# Side-chain swaps in a minibinder against a HAMP domain-containing protein

The target was a HAMP domain-containing protein from Pseudonocardia.

Target sequence: MVDVHLDPERLRGHARRVETLADGLARGRRDVDRARPGDRAELDRITGDVGRVADRLTVLAAELRAAARAAEEADRAQREVVVRLAGDSPIVDALAGRVT

Starting binder sequence: MSLAEMIKEAEEVKEKYSSGDSDDPDVKLALEMLENLIELLKVFNEIAETFKGKPPSKKLEKIMEETLEAMEKAFNRIIEFLKK

Structure prediction before any mutation:
């Protein structure tokens, strides 16, 4: 065997955790915007930087899901090749029949 | 600095400023954001573990690096705020 394959469900799990954390950061930013008139300049710089992180996390989550889809598609394509070969080979047909 | 070292430093800072008995809502909000960043660093470790057998695409790697840089900037600004 040449490579370790990527687990699509683990990648989707990472995407969900990243999205949850992006939502948490976005909520914190809005709380600052509503809560304070006074010492706003330093908190505005913090919420700006935190907002940038939240935006980056959205992009990251989308890319993790794309990686999950690619891994899933590779697994499906590999299974389809095995099935096609099984229909063309008596030995592979015998192995496929051992599922029971 | 490695992700493990960043996590350790961030947790020490959170502990130091959480042990103060502050009811200041700005400090509580900064600590909440810091805790979210710590969790993100841990998630980044888990993502790296997922790819240790096969590296991520160049596109994904770049996105992760840029996100980590943004996280470091936010972390430093929160630390500066908490120190005053």
């Amino acid at each position: 065997m040449v490579d370790v394959h990527l687990d699509p469900e683990r990648l989707r799990g990472h995407a969900r955790r990243v999205e949850t954390l992006a939502d948490g950061l976005a909520r914190g930013r809005r709380d600052v915007d509503r809560a304070r008139p006074g010492d706003r300049a330093e908190l505005d710089r913090i919420t700006g930087d935190v907002g940038r992180v939240a935006d980056r996390l959205t992009v990251l989550a989308a890319e993790l899901r794309a990686a999950a889809r690619a891994a899933e598609e590779a697994d499906r394509a590999q299974r389809e090749v095995v099935v096609r070969l099984a229909g063309d080979s008596p030995i592979v047909d015998a192995l496929a029949g051992r599922v029971t | 600095m490695s992700l493990a070292e960043m996590i350790k430093e961030a947790e020490e800072v959170k502990e130091k400023y959480s042990s103060g008995d502050s009811d200041d809502p700005d400090v509580k909000l900064a600590l909440e954001m810091l805790e979210n960043l710590i969790e993100l660093l841990k998630v980044f470790n888990e993502i790296a573990e997922t790819f240790k057998g096969k590296p991520p695409s160049k596109k994904l790697e770049k996105i992760m690096e840029e996100t980590l840089e943004a996280m470091e900037k936010a972390f430093n600004r929160i630390i500066e705020f908490l120190k005053k």

All structures and outcomes described here were predicted by computation, not measured.

## Helix 2 and the target's central surface

The first trial made two swaps in the binder's helix 2, Leu40→Phe + Ile47→Lys, and predicted affinity turned out lower. Position 40 still lay against target Leu21 and Leu57, and position 47 against target His14 and Leu64, but binder Thr50 lost its hydrogen bond to that histidine. Either the bulkier ring or a charge beside a leucine could have been responsible. The starting design remained the baseline.

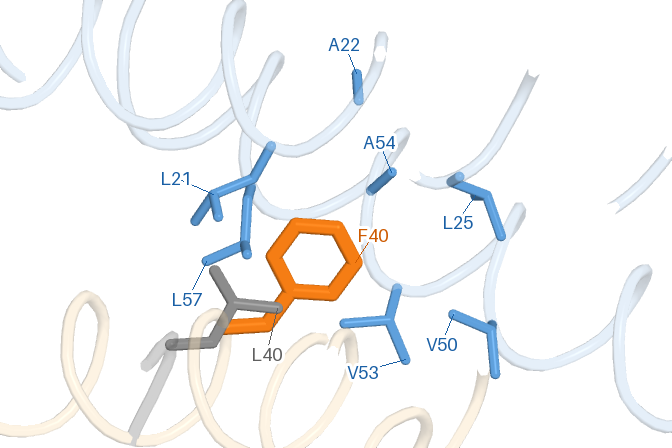
Leu40→Phe near target Leu21, Leu25 and Leu57, with the old side chain gray, the new one orange and target residues blue. Each close-up shows one of several predicted models, with close polar atoms joined by dashes; the discussion ignores those that don't recur across predictions.

Asp26→Ser rendered the binder more potent at binding in the prediction. At the start of helix 2, the aspartate had formed a salt bridge with target Arg36. Serine instead hydrogen-bonded to that arginine's backbone and to target Asp39, so a small, neutral hydroxyl probably suited this patch of mixed charge better. This design became the baseline.

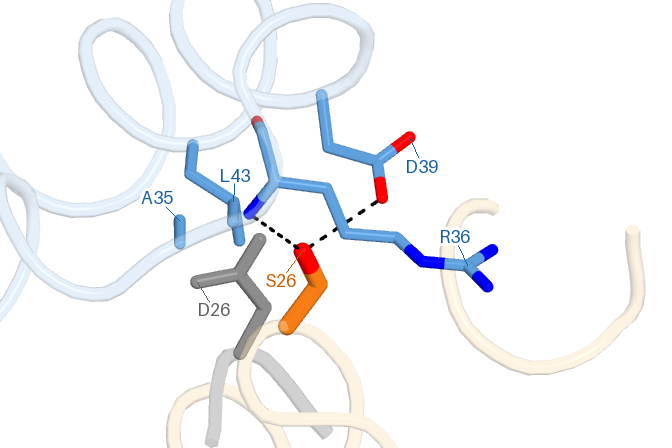
Asp26→Ser with target Ala35, Arg36, Asp39 and Leu43.

## Charged edges of helices 2 and 3

The Glu32→His + Glu66→Leu variant brought no predicted gain or loss and was set aside. Binder Glu32 had sat near the like-charged target Asp31, whereas histidine found no lasting partner. In helix 3, Leu66 kept touching target Arg56 but gave up the salt bridge. The effects may have cancelled, or both may have been small.

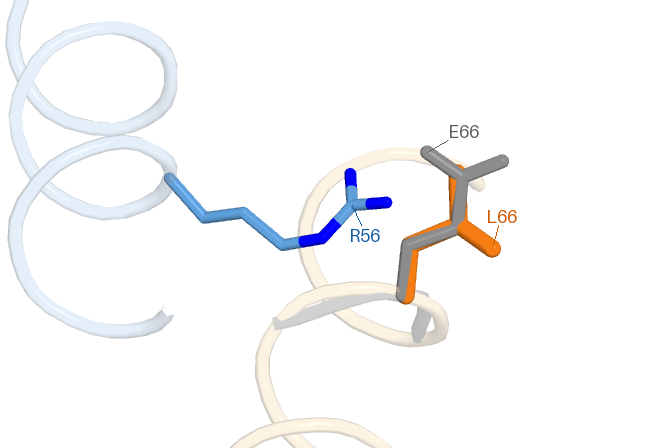
Glu66→Leu beside target Arg56.

Glu32→Arg alone seemed neutral for modelled binding, leaving the baseline as it was. It replaced the repulsion from target Asp31 with a salt bridge. Such pairs often yield little at an interface's edge, where water competes for both charges, and that may have applied here.

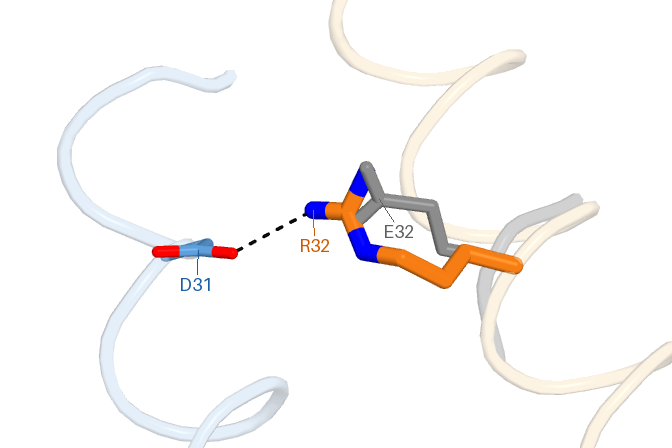
Glu32→Arg beside target Asp31.

Predicted affinity following Thr50→Asp + Ile63→Val was unchanged, and neither swap was kept. Late in helix 2, Asp50 traded threonine's hydrogen bond to target Arg10 for a salt bridge and preserved the bond to target His14. In helix 3, the shorter valine still met target Val59 and Leu60 but no longer reached Glu63.

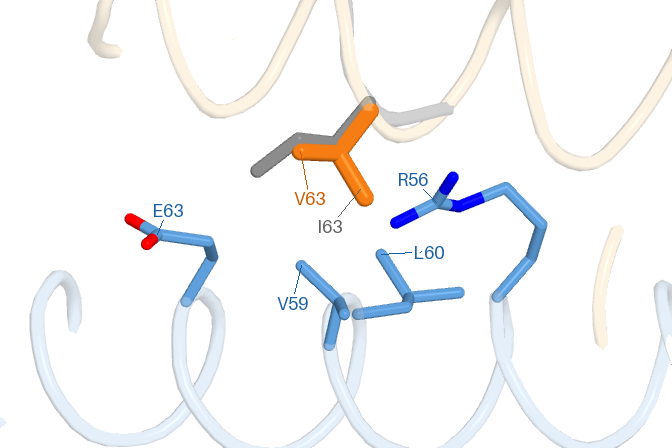
Ile63→Val with target Arg56, Val59, Leu60 and Glu63.

Arg77→Tyr left the binder about as potent as the baseline in the prediction and was not adopted. This helix 3 arginine had formed a salt bridge with target Asp49 while lying near the positive target Arg45. Tyrosine rested on target Ile46 and Asp49, removing an attraction and a repulsion in what was plausibly an even trade.

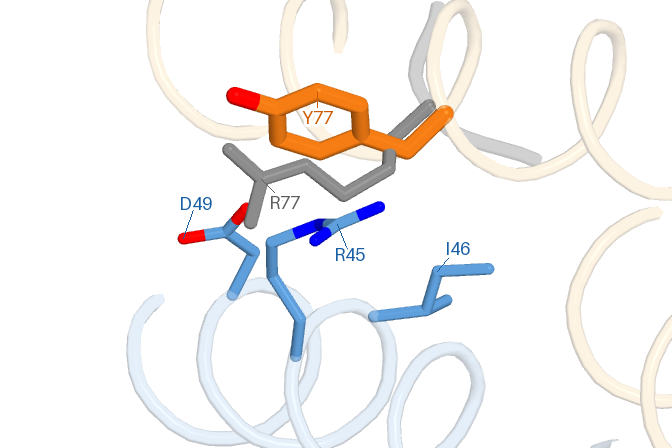
Arg77→Tyr with target Arg45, Ile46 and Asp49.

## Nonpolar contacts and a neighboring loop

The Met71→Ala + Asn76→Lys variant was computed to bind about equally well, so the baseline stood. Trimming the helix 3 methionine nearly removed its contact with target Val53, while position 76 had no stable partner before or after. New contacts, including binder Leu37 with target Leu25 and binder Thr67 with target Leu57, may have compensated.

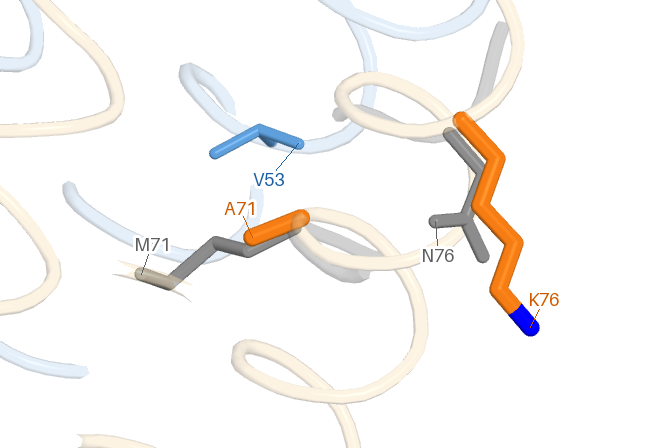
Met71→Ala + Asn76→Lys with target Val53.

Phe51→Ile appeared to make no difference to predicted binding and was left out. The ring, late in helix 2, had rested against target Leu6 and Leu11, whereas isoleucine only grazed Leu6. Binder Lys54 and Ala70 picked up contacts with target Val4 and Val53, respectively, perhaps offsetting the loss.

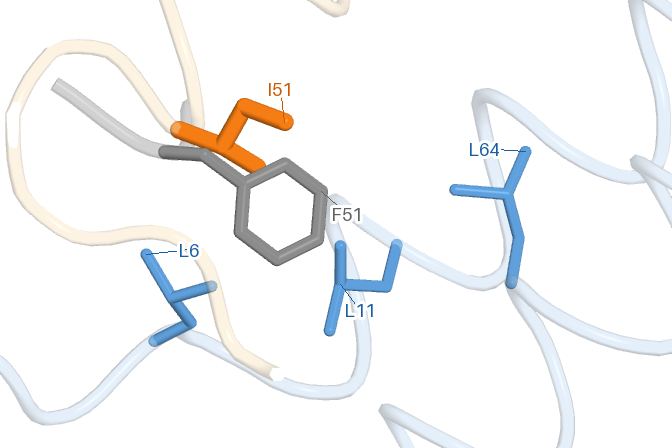
Phe51→Ile with target Leu6, Leu11 and Leu64.

Computed affinity after Asp24→Asn + Phe51→Ile also came out level, and the baseline stayed. In the loop before helix 2, asparagine still touched target Arg36 but shed both the salt bridge to it and the repulsion from target Asp39. Binder Ile51 lay against target Leu6, again suggesting that the ring was dispensable.

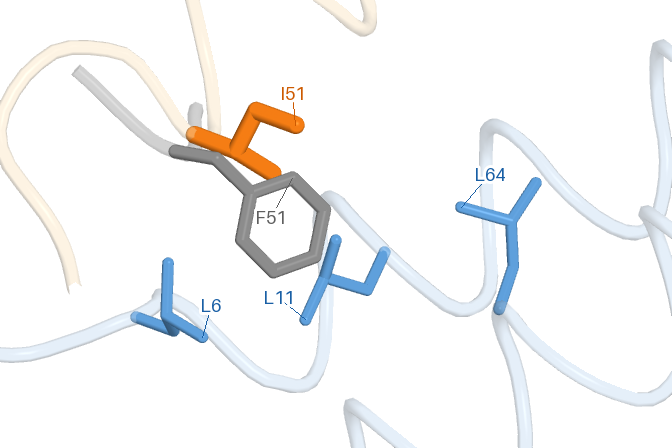
Phe51→Ile, one swap of the pair, near target Leu6, Leu11 and Leu64.

## Around target Asp39

Ala74→Gly + Lys84→Arg made the binder more potent in the model. Glycine loosened helix 3's contact with target Asp49. At the binder's C-terminus, lysine's salt bridge to target Glu42 gave way to one from arginine to target Asp39. Arginine's broad charged tip pairs well with carboxylates and may have helped, but neither swap was tested alone. Both entered the baseline.

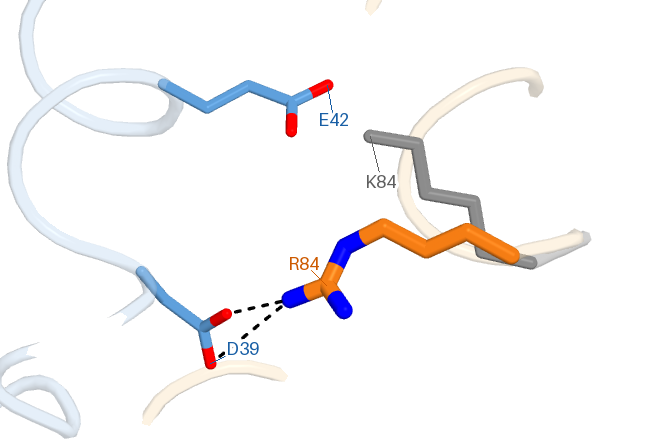
Lys84→Arg with target Asp39 and Glu42.

The Ser26→Asp variant was predicted to bind worse and was dropped. This reversal recovered the salt bridge with target Arg36, but sacrificed serine's hydrogen bonds and placed a negative charge beside target Asp39. The result supported the inference that this site preferred a neutral hydrogen-bond donor to an acid.

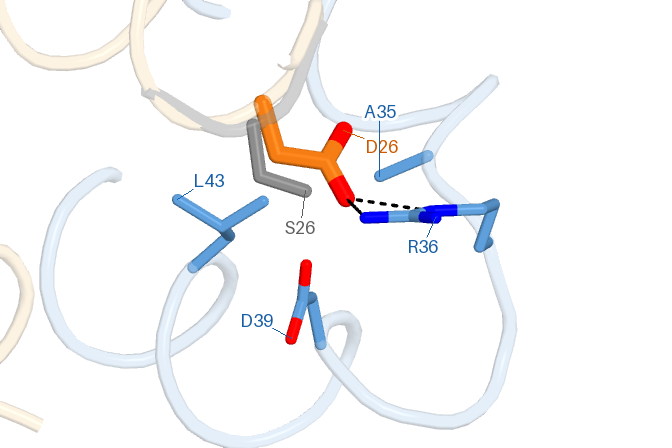
Ser26→Asp with target Ala35, Arg36, Asp39 and Leu43.

## Along the two binding helices

On its own, Ile63→Val looked neutral for predicted binding and was not retained. Valine, one carbon smaller, again held target Val59 and Leu60 while losing Glu63, which binder Leu60 now touched. The nonpolar contacts that remained were apparently enough.

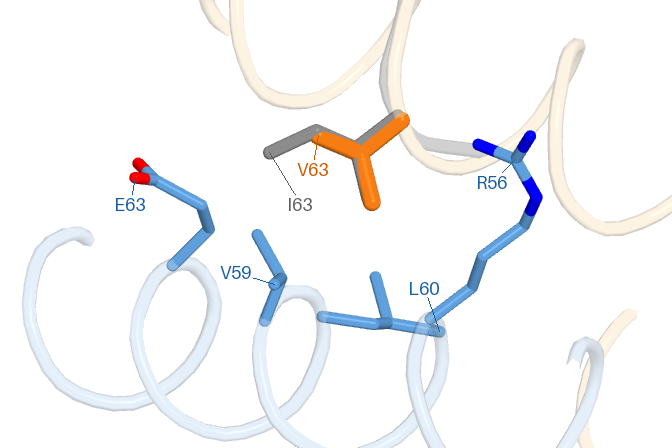
Ile63→Val near target Val59, Leu60 and Glu63.

Modelled affinity following Glu32→Arg, retried on the newer baseline, was again unchanged, and the glutamate stayed. The salt bridge with target Asp31 formed as before. In two backgrounds, then, an attractive-looking charge pair had brought no clear benefit.

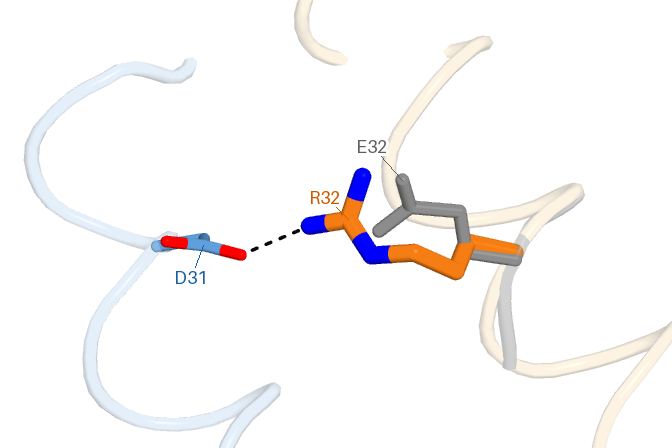
Glu32→Arg with target Asp31.

Met33→His + Thr50→Asp rendered the binder less potent in the prediction and was discarded. In helix 2, methionine had nestled against target Ile46, Thr47 and Val50. Histidine kept these neighbors and hydrogen-bonded to the threonine, while binder Asp50 again paired with target Arg10. Elsewhere, binder Leu37 parted from target Leu25, and binder Glu39 lost its salt bridge to target Arg17. Since Thr50→Asp had been tolerated in another pairing, a polar ring in a largely nonpolar site was the likelier cause, though unproven.

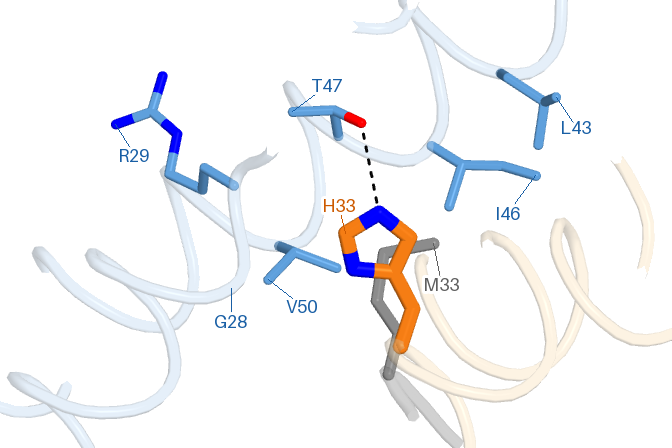
Met33→His with target Leu43, Ile46, Thr47 and Val50.

The Glu46→Ala variant showed neither gain nor loss in computed binding and was passed over. Binder Glu46 and Glu39, both in helix 2, lost their salt bridges to target Arg17, while the alanine's backbone hydrogen-bonded to target His14. Those bridges may have contributed little, or the new bond may have made up for them.

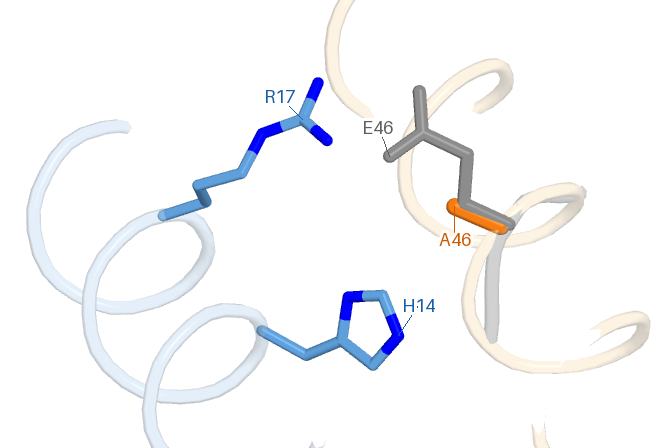
Glu46→Ala with target His14 and Arg17.

Thr67→Ile + Gly74→Ala seemed binding-neutral in the model, so the baseline held. In helix 3, isoleucine extended the contact with target Arg56 to Leu57 and Leu60, and alanine only brushed target Asp49 and Val50. Binder Ile63 lost touch with target Val59. The result hinted that Gly74 was not essential, although the isoleucine could have masked a cost.

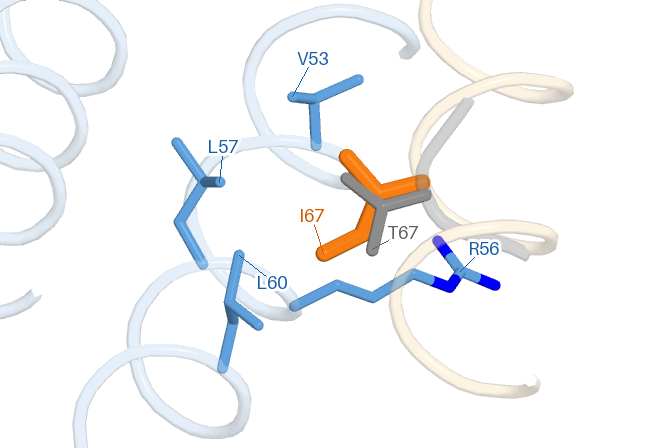
Thr67→Ile with target Val53, Arg56, Leu57 and Leu60.

## Around target Leu43 and Ile46

Predicted affinity following Thr67→Asn + Phe81→Leu turned out far lower, and the pair was rejected. Late in helix 3, Phe81 had covered target Asp39, Glu42, Leu43 and Ile46, and leucine reached only the last three. Binder Asn67 still touched target Arg56. These modest contact changes did not fully explain so large a drop. Losing the broad ring may have mattered, as may asparagine's poor fit to helices.

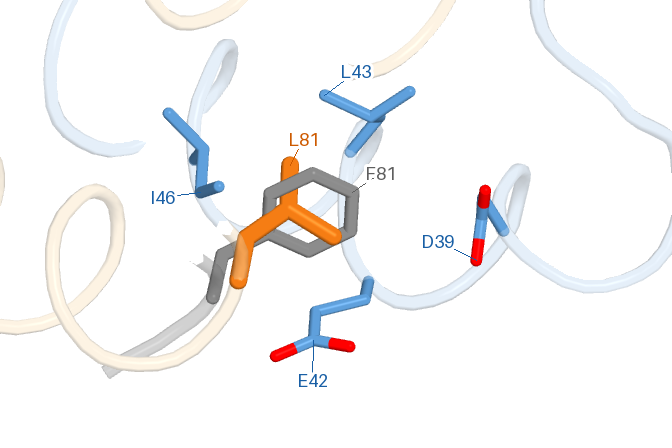
Phe81→Leu with target Asp39, Glu42, Leu43 and Ile46.

Ser26→Asp + Ala70→Asn left the binder less potent in the model and was not carried forward. Binder Asp26 formed a salt bridge with target Arg36 and even bonded to its backbone, yet again sat near the negative target Asp39. In helix 3, Asn70 merely skimmed target Asp49, Arg52, Val53 and Arg56. The earlier single reversal pointed to the aspartate as the probable cause.

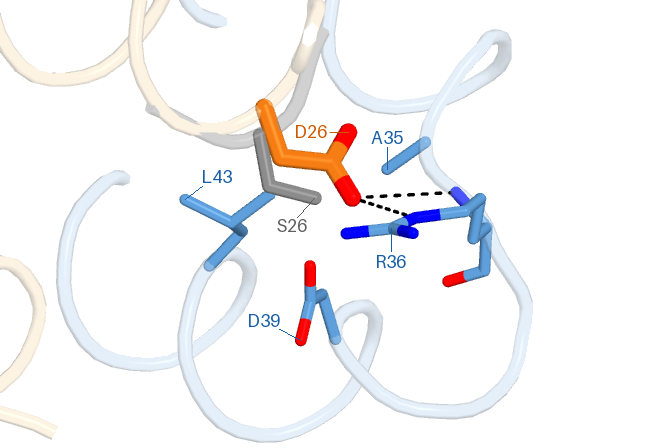
Ser26→Asp, one swap of the pair, near target Arg36, Asp39 and Leu43.

The Leu29→Tyr variant offered no predicted gain or loss and was not kept. Early in helix 2, leucine had touched target Gly28, Asp31 and Val32. Tyrosine left the aspartate, reached target Leu43 and Ile46, and hydrogen-bonded to target Thr47. Its neighbors may have paid for this, as binder Met33 lost target Ile46 and binder Ser26 lost its bond to the backbone of target Arg36.

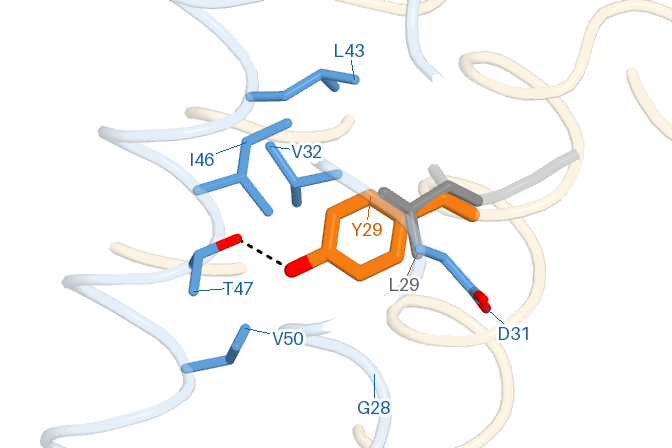
Leu29→Tyr with target Gly28, Val32, Leu43, Ile46 and Thr47.

## The whole interface

The best design carried Asp26→Ser + Ala74→Gly + Lys84→Arg. It was predicted to bind far better than the start, with a confidently modelled interface.

Final binder sequence: MSLAEMIKEAEEVKEKYSSGDSDDPSVKLALEMLENLIELLKVFNEIAETFKGKPPSKKLEKIMEETLEAMEKGFNRIIEFLKR

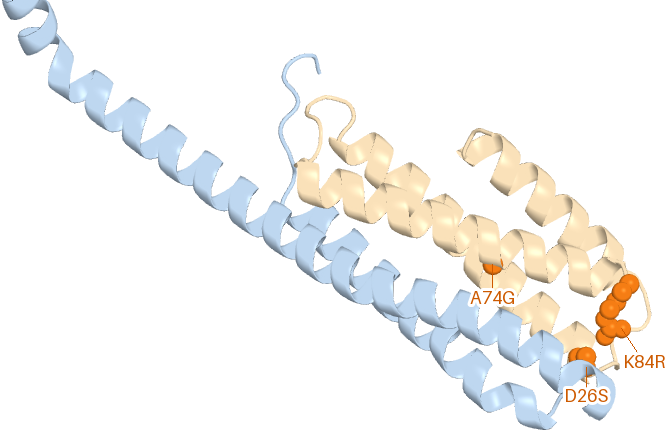
The final complex, with the target pale blue, the binder pale orange and side chains that differ from the start as orange spheres.

The predictions favored a nonpolar face spanning two binder helices. Met33, Leu40, Phe44 and Ile47 in helix 2, with Ile63, Ile78 and Phe81 in helix 3, covered a target strip that included Leu21, Leu43, Ile46, Val50, Leu57, Leu60 and Leu64. Paired swaps argued for caution with histidine at binder position 33, phenylalanine at 40, lysine at 47 and especially asparagine at 67 with leucine at 81, although none was isolated. Smaller nonpolar side chains were tolerated at 51, 63 and 71.

Both predicted gains involved new bonds to target Asp39. The clearest preference was for serine, small and uncharged, over aspartate at binder position 26. Arginine at 84, together with glycine at 74, was also favored. Adding or removing salt bridges to target Arg10, Arg17, Asp31, Asp49 or Arg56 could leave predicted binding much the same. Overall, the predictions favored keeping the nonpolar face intact, offering target Asp39 a hydrogen-bond donor and a positive partner, and avoiding an acid at binder position 26.